Biochemist: The target is a tetratrico peptide repeat group 5 domain-containing protein from Alcaligenaceae, possibly just one domain of it: MACDVLRVLAYAQLQNNQPGNALTLLTALGYLDGLDVRSRAMKALAQLRGGAPADALATLQEGTDKGEDMPLFNLIRAQAYMKQGQTTLARAAMQRFVSTRDRAPNLSPKR

The starting design is a 94-residue minibinder: SDREFTVREGDLVVTVRRYPDGRLRVTIRTASSPDVQVVDVDRELLRRLLDAFRRRREEYKSQESSDDEFDPALYELLSEAIALLERILARASS

Predicted structure:
């Protein structure tokens, strides 16, 4: 109950362009119940939107080191690498995202 | 304890307090600022968030050709946030 509310509030903060608040809520979630793979993705996105692409990449690496993976990790990696100006790494991450999205939720809002 | 929990990350301090009736109070402050953000989380707030998230999802669906600023990462997470809210509200109303 409380952990699910923290996830919802963190998403609301990201939607409202408050990535610092989202990051704080997700850090609190991590201490309470640990981060599941989707909440880790949300934390990395909050770090990226807050101007910390290196922290975002490190957060995703922590999940990968624990055997966590989902297509969204590669999308966020691509965005983080682009913010760093690392176009080659960004393209590779995007290719991985595209190649795995068949196993992921809706990847395009278009019909 | 599970009634109140405080986390520090750099200059940010977040306190989460749970009341016996299931409501939450989330307090967000920075150590360098007098400003304190307090969010009381009850069923009415959660219902308003659910409505806002559903409206946002419909906006994404209806603006496919005109919204070049679409954020696929936020869109992916939006459906999960809606599902969580629906589950929370179903339990609270039961």
């Amino acid at each position: 109950m409380a952990c699910d509310v923290l996830r919802v509030l963190a998403y609301a903060q990201l939607q409202n362009n408050q990535p610092g608040n989202a990051l704080t809520l997700l850090t609190a979630l991590g201490y309470l119940d640990g981060l599941d793979v989707r909440s880790r993705a949300m934390k990395a996105l909050a770090q990226l939107r807050g101007g910390a692409p290196a922290d975002a990449l490190a957060t995703l690496q922590e999940g990968t080191d624990k055997g966590e993976d989902m297509p969204l990790f590669n999308l966020i990696r691509a965005q983080a690498y682009m913010k760093q100006g690392q176009t080659t790494l960004a393209r590779a991450a995007m290719q991985r995202f595209v190649s795995t999205r068949d196993r992921a939720p809706n990847l395009s809002p278009k019909r | 304890s599970d009634r109140e929990f405080t986390v520090r990350e750099g200059d940010l301090v977040v306190t989460v307090r749970r009341y016996p009736d299931g409501r939450l109070r989330v307090t967000i402050r920075t150590a360098s600022s007098p400003d304190v953000q307090v969010v009381d989380v009850d069923r009415e707030l959660l219902r308003r968030l659910l409505d806002a998230f559903r409206r946002r999802r419909e906006e994404y669906k209806s603006q496919e050709s005109s919204d070049d600023e679409f954020d696929p990462a936020l869109y992916e997470l939006l459906s999960e946030a809606i599902a969580l809210l629906e589950r929370i509200l179903a339990r609270a109303s039961s």

Where is the site?

Structural biologist: It lies almost entirely on the target's helices, taking in much of the stretch from Met1 to Arg49 and part of Leu72 to Gln79. It mixes hydrophobic residues with polar ones, including several arginines. The starting design has no reliably placed pose. All structures and binding changes here are computed predictions, unconfirmed by measurement.

Biochemist: What does the first trial, Glu64Val/Ala73Glu, do?

Structural biologist: Predicted binding is reduced. The edits remove a charge from a binder loop and add one to helix 2. Neither design docks convincingly, so no contacts explain the drop.

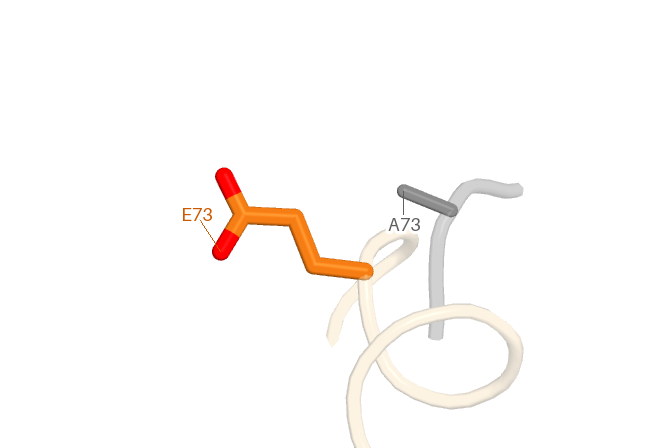
Ala73Glu, with the old binder laid onto the new pose and no target residue near enough to draw; close-ups show old side chains in gray, new ones in orange and target residues in blue. Here and below, any dashes link polar atoms that lie close in one sampled model; the description keeps to bonds found in a majority of the models.

Biochemist: And Glu9Ile/Leu77Trp?

Structural biologist: This pair also reduces predicted binding. It makes strand 1 more hydrophobic and helix 2 bulkier, but the pose remains uncertain and neither edit can be singled out.

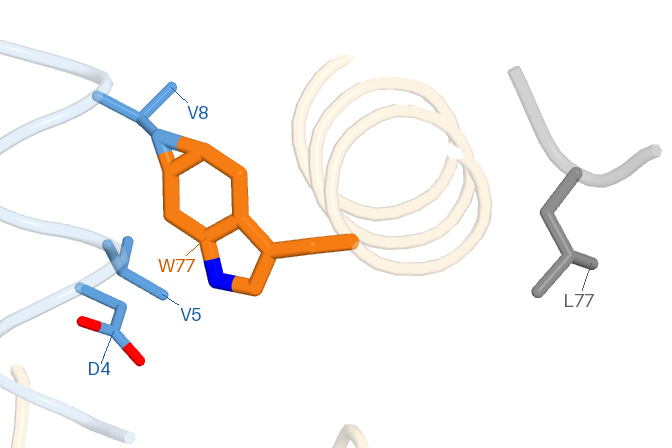
Leu77Trp with target Asp4, Val5 and Val8, the old binder laid onto the new pose.

Biochemist: What about Leu77Phe alone?

Structural biologist: Predicted binding is essentially unchanged. Without a dependable pose for either side chain, that says little about what this position prefers.

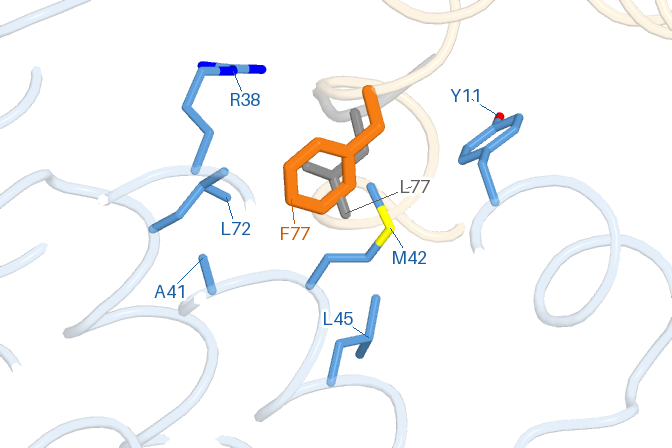
Leu77Phe with target residues including Tyr11, Arg38, Met42 and Leu72.

Biochemist: Suppose it comes as Phe53Val/Leu77Phe.

Structural biologist: Then predicted binding is reduced. Since Leu77Phe alone is neutral, suspicion falls on losing the large ring at position 53 in helix 1, though there is still no trustworthy interface to inspect. The starting design remains the current lead.

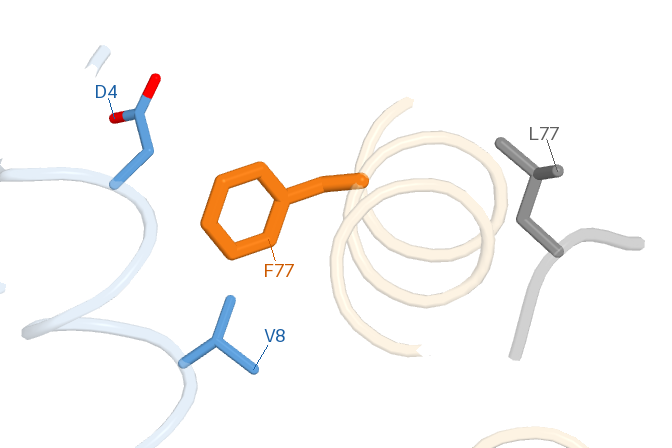
Leu77Phe with target Asp4 and Val8, the old binder laid onto the new pose.

Biochemist: How does Glu9His/Leu24Val fare?

Structural biologist: It improves predicted binding, and a credible pose appears. Binder His9, on strand 1, rests against target Thr27, while binder Val24, on strand 3, grazes target Val5. Replacing a carboxylate with a largely neutral ring, or shortening the leucine, may let the sheet settle against the target, but the effects cannot be separated. Both edits are carried forward as the current lead.

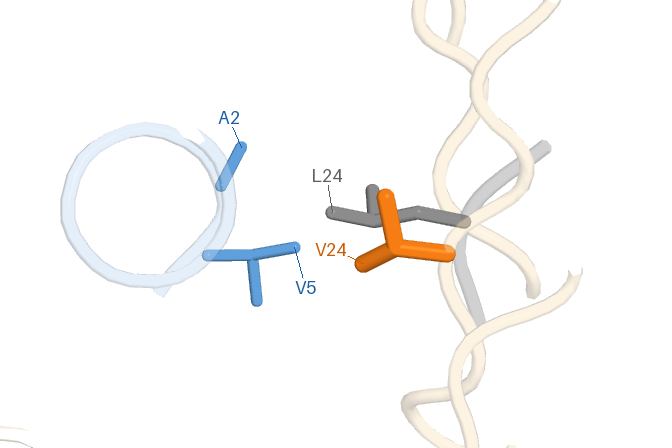
Leu24Val with target Ala2 and Val5.

Biochemist: What happens with Arg56Gln?

Structural biologist: There is no real change in predicted binding. In binder helix 1, arginine and glutamine both lie against target Gln15, which suggests that this contact needs no positive charge. Arg56 stays.

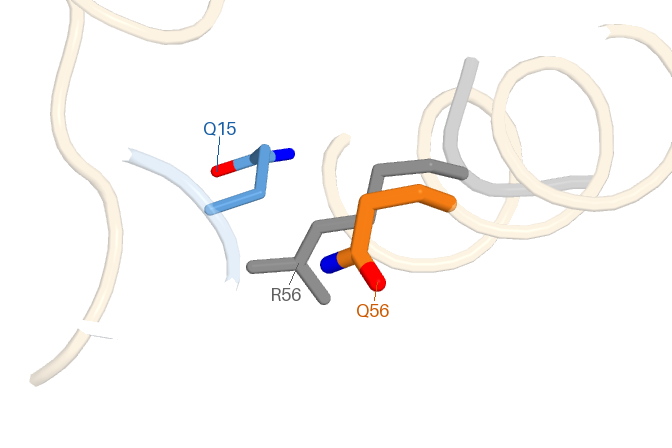
Arg56Gln with target Gln15.

Biochemist: And Gln37Met/Ala73Lys?

Structural biologist: Predicted binding is greatly reduced, and the pose becomes unreliable. In the current lead, Gln37 on strand 4 only brushes target Asn21, while Ala73 sits against target Leu45. A long, charged lysine may fit poorly beside that leucine, but the methionine could contribute too.

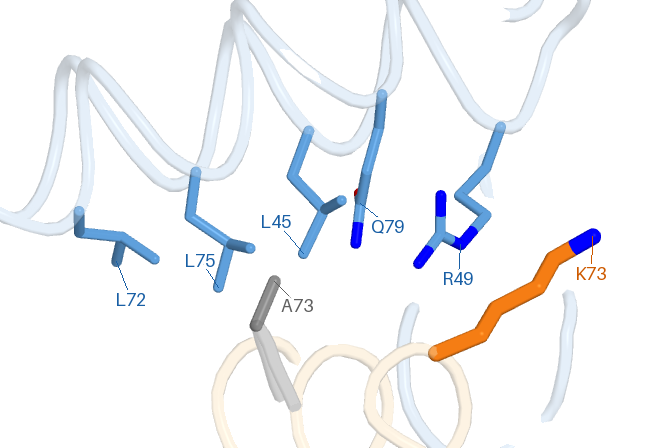
Ala73Lys with target Leu45, Arg49, Leu72, Leu75 and Gln79, the variant laid onto the earlier design's pose.

Biochemist: What comes of Glu64Ala/Leu74Glu?

Structural biologist: Reduced predicted binding, again without a clear pose. Binder Glu64 has no lasting target contact. Binder Leu74, in helix 2, nestles among target Tyr11, Leu14, Gln15 and Leu45, and its backbone hydrogen-bonds to Tyr11. Putting a carboxylate in that mostly nonpolar spot is the likelier cause, although this trial does not isolate it.

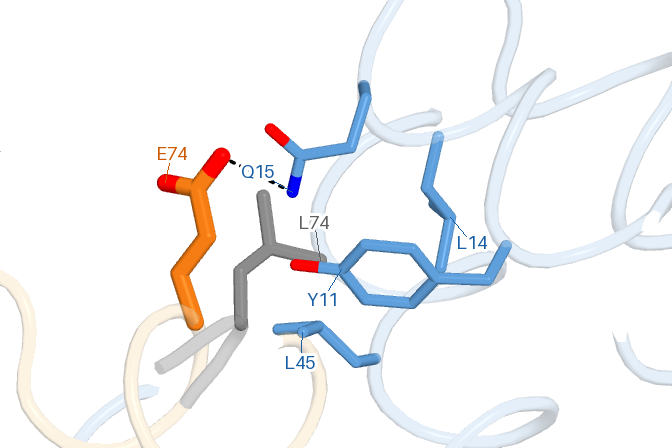
Leu74Glu with target Tyr11, Leu14, Gln15 and Leu45.

Biochemist: What does Ala73Pro do?

Structural biologist: Predicted binding is improved. Proline keeps the alanine's contact with target Leu45 and also reaches target Leu75. Its compact ring plausibly adds hydrophobic packing, and proline is often tolerated near the start of a helix, where this one sits. Elsewhere, binder Ile88 gains contact with target Val5, while binder Glu80 loses a salt bridge to target Arg38. Pro73 joins the current lead.

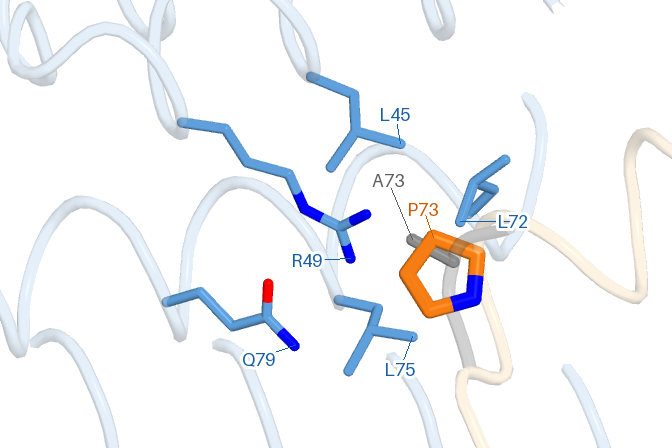
Ala73Pro with target Leu45, Arg49, Leu72, Leu75 and Gln79.

Biochemist: How about Leu77Asp/Leu78Tyr?

Structural biologist: The pair sharply reduces predicted binding and leaves no convincing pose. Both binder leucines, in helix 2, touch target Tyr11, and Leu77 also meets target Arg38, Met42 and Leu72. Aspartate probably cannot replace that greasy surface, even with an arginine nearby, and tyrosine may crowd its neighbours. Either or both could be responsible.

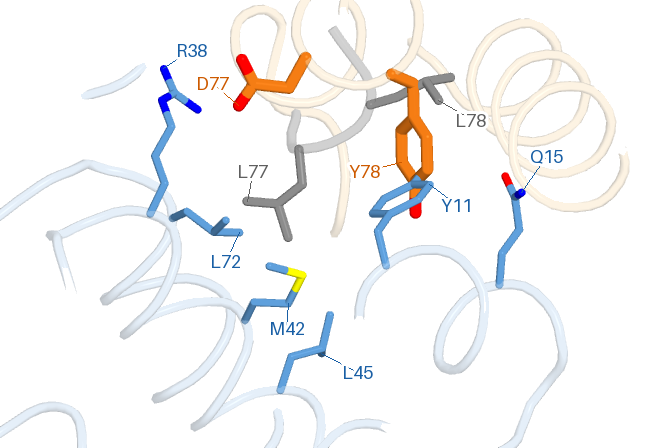
Leu77Asp/Leu78Tyr with target Tyr11, Gln15, Arg38, Met42, Leu45 and Leu72, the variant laid onto the earlier design's pose.

Biochemist: And Tyr75Phe?

Structural biologist: Predicted binding stays about level. Neither ring at this helix 2 position holds a steady target contact, so the hydroxyl seems dispensable. Binder Val7 picks up target Ala28 without evident benefit, and the edit is not kept.

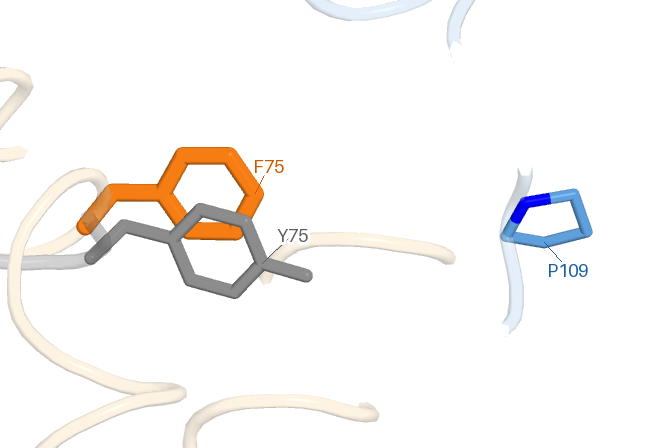
Tyr75Phe with target Pro109.

Biochemist: What is the effect of Asp71Gln?

Structural biologist: It reduces predicted binding. Binder Asp71, in the loop before helix 2, forms a salt bridge with target Arg49, whereas glutamine makes only a hydrogen bond. Binder Leu74 gains contact with that arginine, but this apparently does not repay the lost charge pairing. Asp71 stays.

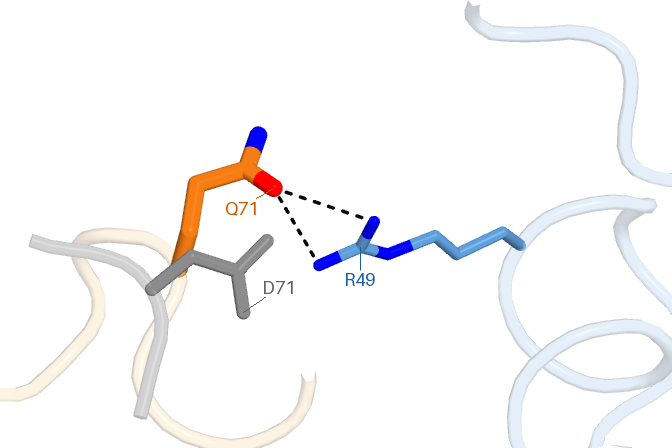
Asp71Gln with target Arg49.

Biochemist: What about Leu74Val?

Structural biologist: Predicted binding is greatly reduced, and the binder no longer docks reliably. Valine is hydrophobic too, but it is shorter and probably cannot span target Tyr11, Leu14, Gln15 and Leu45 as leucine does. Its branching next to the backbone also suits a helix less well. With the earlier glutamate variant, this suggests that both shape and nonpolar character matter here.

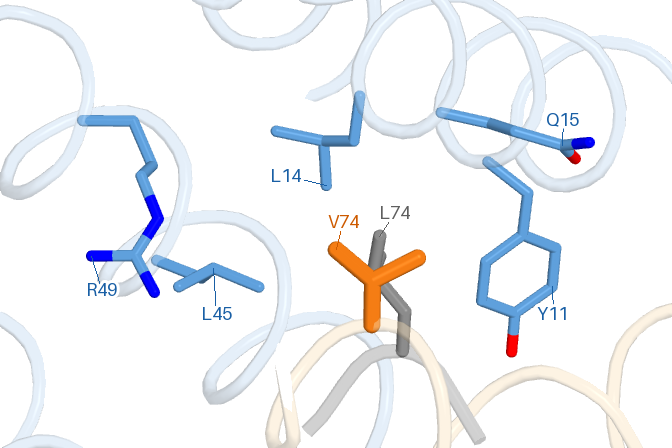
Leu74Val with target Tyr11, Leu14, Gln15, Leu45 and Arg49.

Biochemist: How does Leu12Gln/Tyr75Arg turn out?

Structural biologist: With these two, predicted binding is improved. On binder strand 2, Gln12 preserves the leucine's packing against target Thr24 and adds a hydrogen bond, which suits a threonine's partly polar character. Binder Arg75, like the tyrosine, has no consistent partner on the target. Strand 1 contacts also shift: Val7 exchanges target Leu32 for Ala28, and His9 packs against target Thr27. The hydrogen bond is a plausible explanation, but neither edit appears alone. Both enter the current lead.

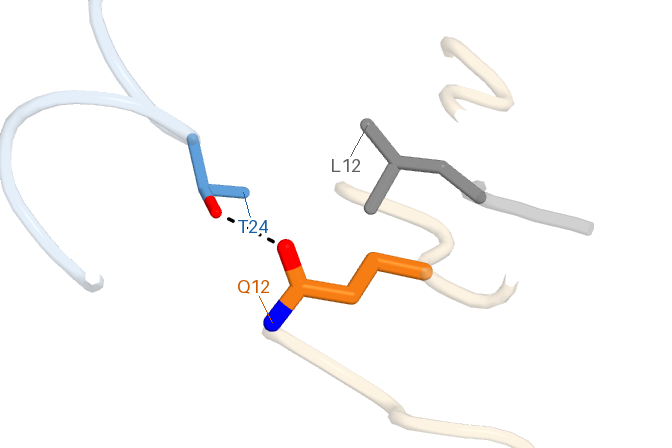
Leu12Gln with target Thr24.

Biochemist: And Phe5Arg?

Structural biologist: It improves predicted binding. On binder strand 1, arginine lies against target Leu32 just as phenylalanine does, perhaps using its aliphatic stem while its charge stays in water. Binder Val7 regains target Leu32, and binder Gln37 loses a hydrogen bond to target Asn21. These contacts do not clearly account for the gain. Arg5 is kept in the current lead.

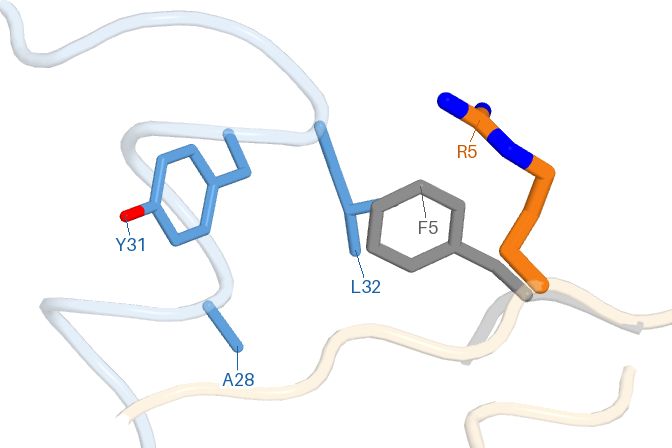
Phe5Arg with target Ala28, Tyr31 and Leu32.

Biochemist: What does Arg18Glu do?

Structural biologist: Predicted binding is much the same. The arginine on binder strand 2 has no stable target contact, while glutamate touches target Met1, and binder Arg5 gains a hydrogen bond to the backbone of target Leu32. The extra contacts bring no evident advantage, so Arg18 stays.

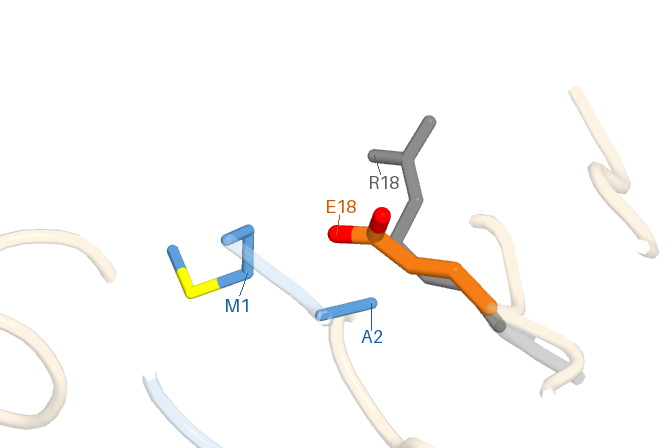
Arg18Glu with target Met1 and Ala2.

Biochemist: Which design is best overall?

Structural biologist: The one carrying Phe5Arg/Glu9His/Leu12Gln/Leu24Val/Ala73Pro/Tyr75Arg. Its predicted binding is greatly improved over the start, and its interface is modelled with confidence. Its sequence is: SDRERTVRHGDQVVTVRRYPDGRVRVTIRTASSPDVQVVDVDRELLRRLLDAFRRRREEYKSQESSDDEFDPPLRELLSEAIALLERILARASS

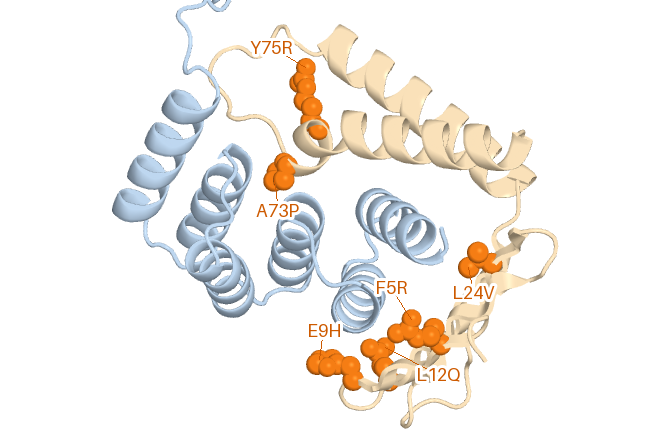
The whole final complex, with the target in pale blue, the binder in pale orange and side chains that differ from the start as orange spheres.

Biochemist: So what does this target want from a binder?

Structural biologist: The predictions favor two largely hydrophobic surfaces. One is binder helix 2, with a compact Pro73 against target Leu45, Leu72 and Leu75, and leucines at 74, 77 and 78 around target Tyr11, which binder Phe53 also touches. Farther along, binder Leu84, Leu85 and Ile88 cover the target's first helix.

The other is the binder's sheet, where Val24, Val26, Val39 and Val41 meet the patch formed by target Ala2, Val5, Leu6 and Leu9, and binder Val7 meets target Ala28, Tyr31 and Leu32. Most of these sheet positions go unvaried, so their role rests on modelled contacts.

Around these surfaces, the predictions favor an acidic residue at binder position 71 facing target Arg49, and arginine over phenylalanine at binder position 5. Binder His9 by target Thr27 and Gln12 by target Thr24 both come from improved pairs, and the final model again has binder Glu80 paired with target Arg38.

The clearest things to avoid are shortening binder Leu74 and neutralizing binder Asp71. Charges at binder positions 73, 74 and 77 also look unfavorable in the predictions, though each comes with a second edit.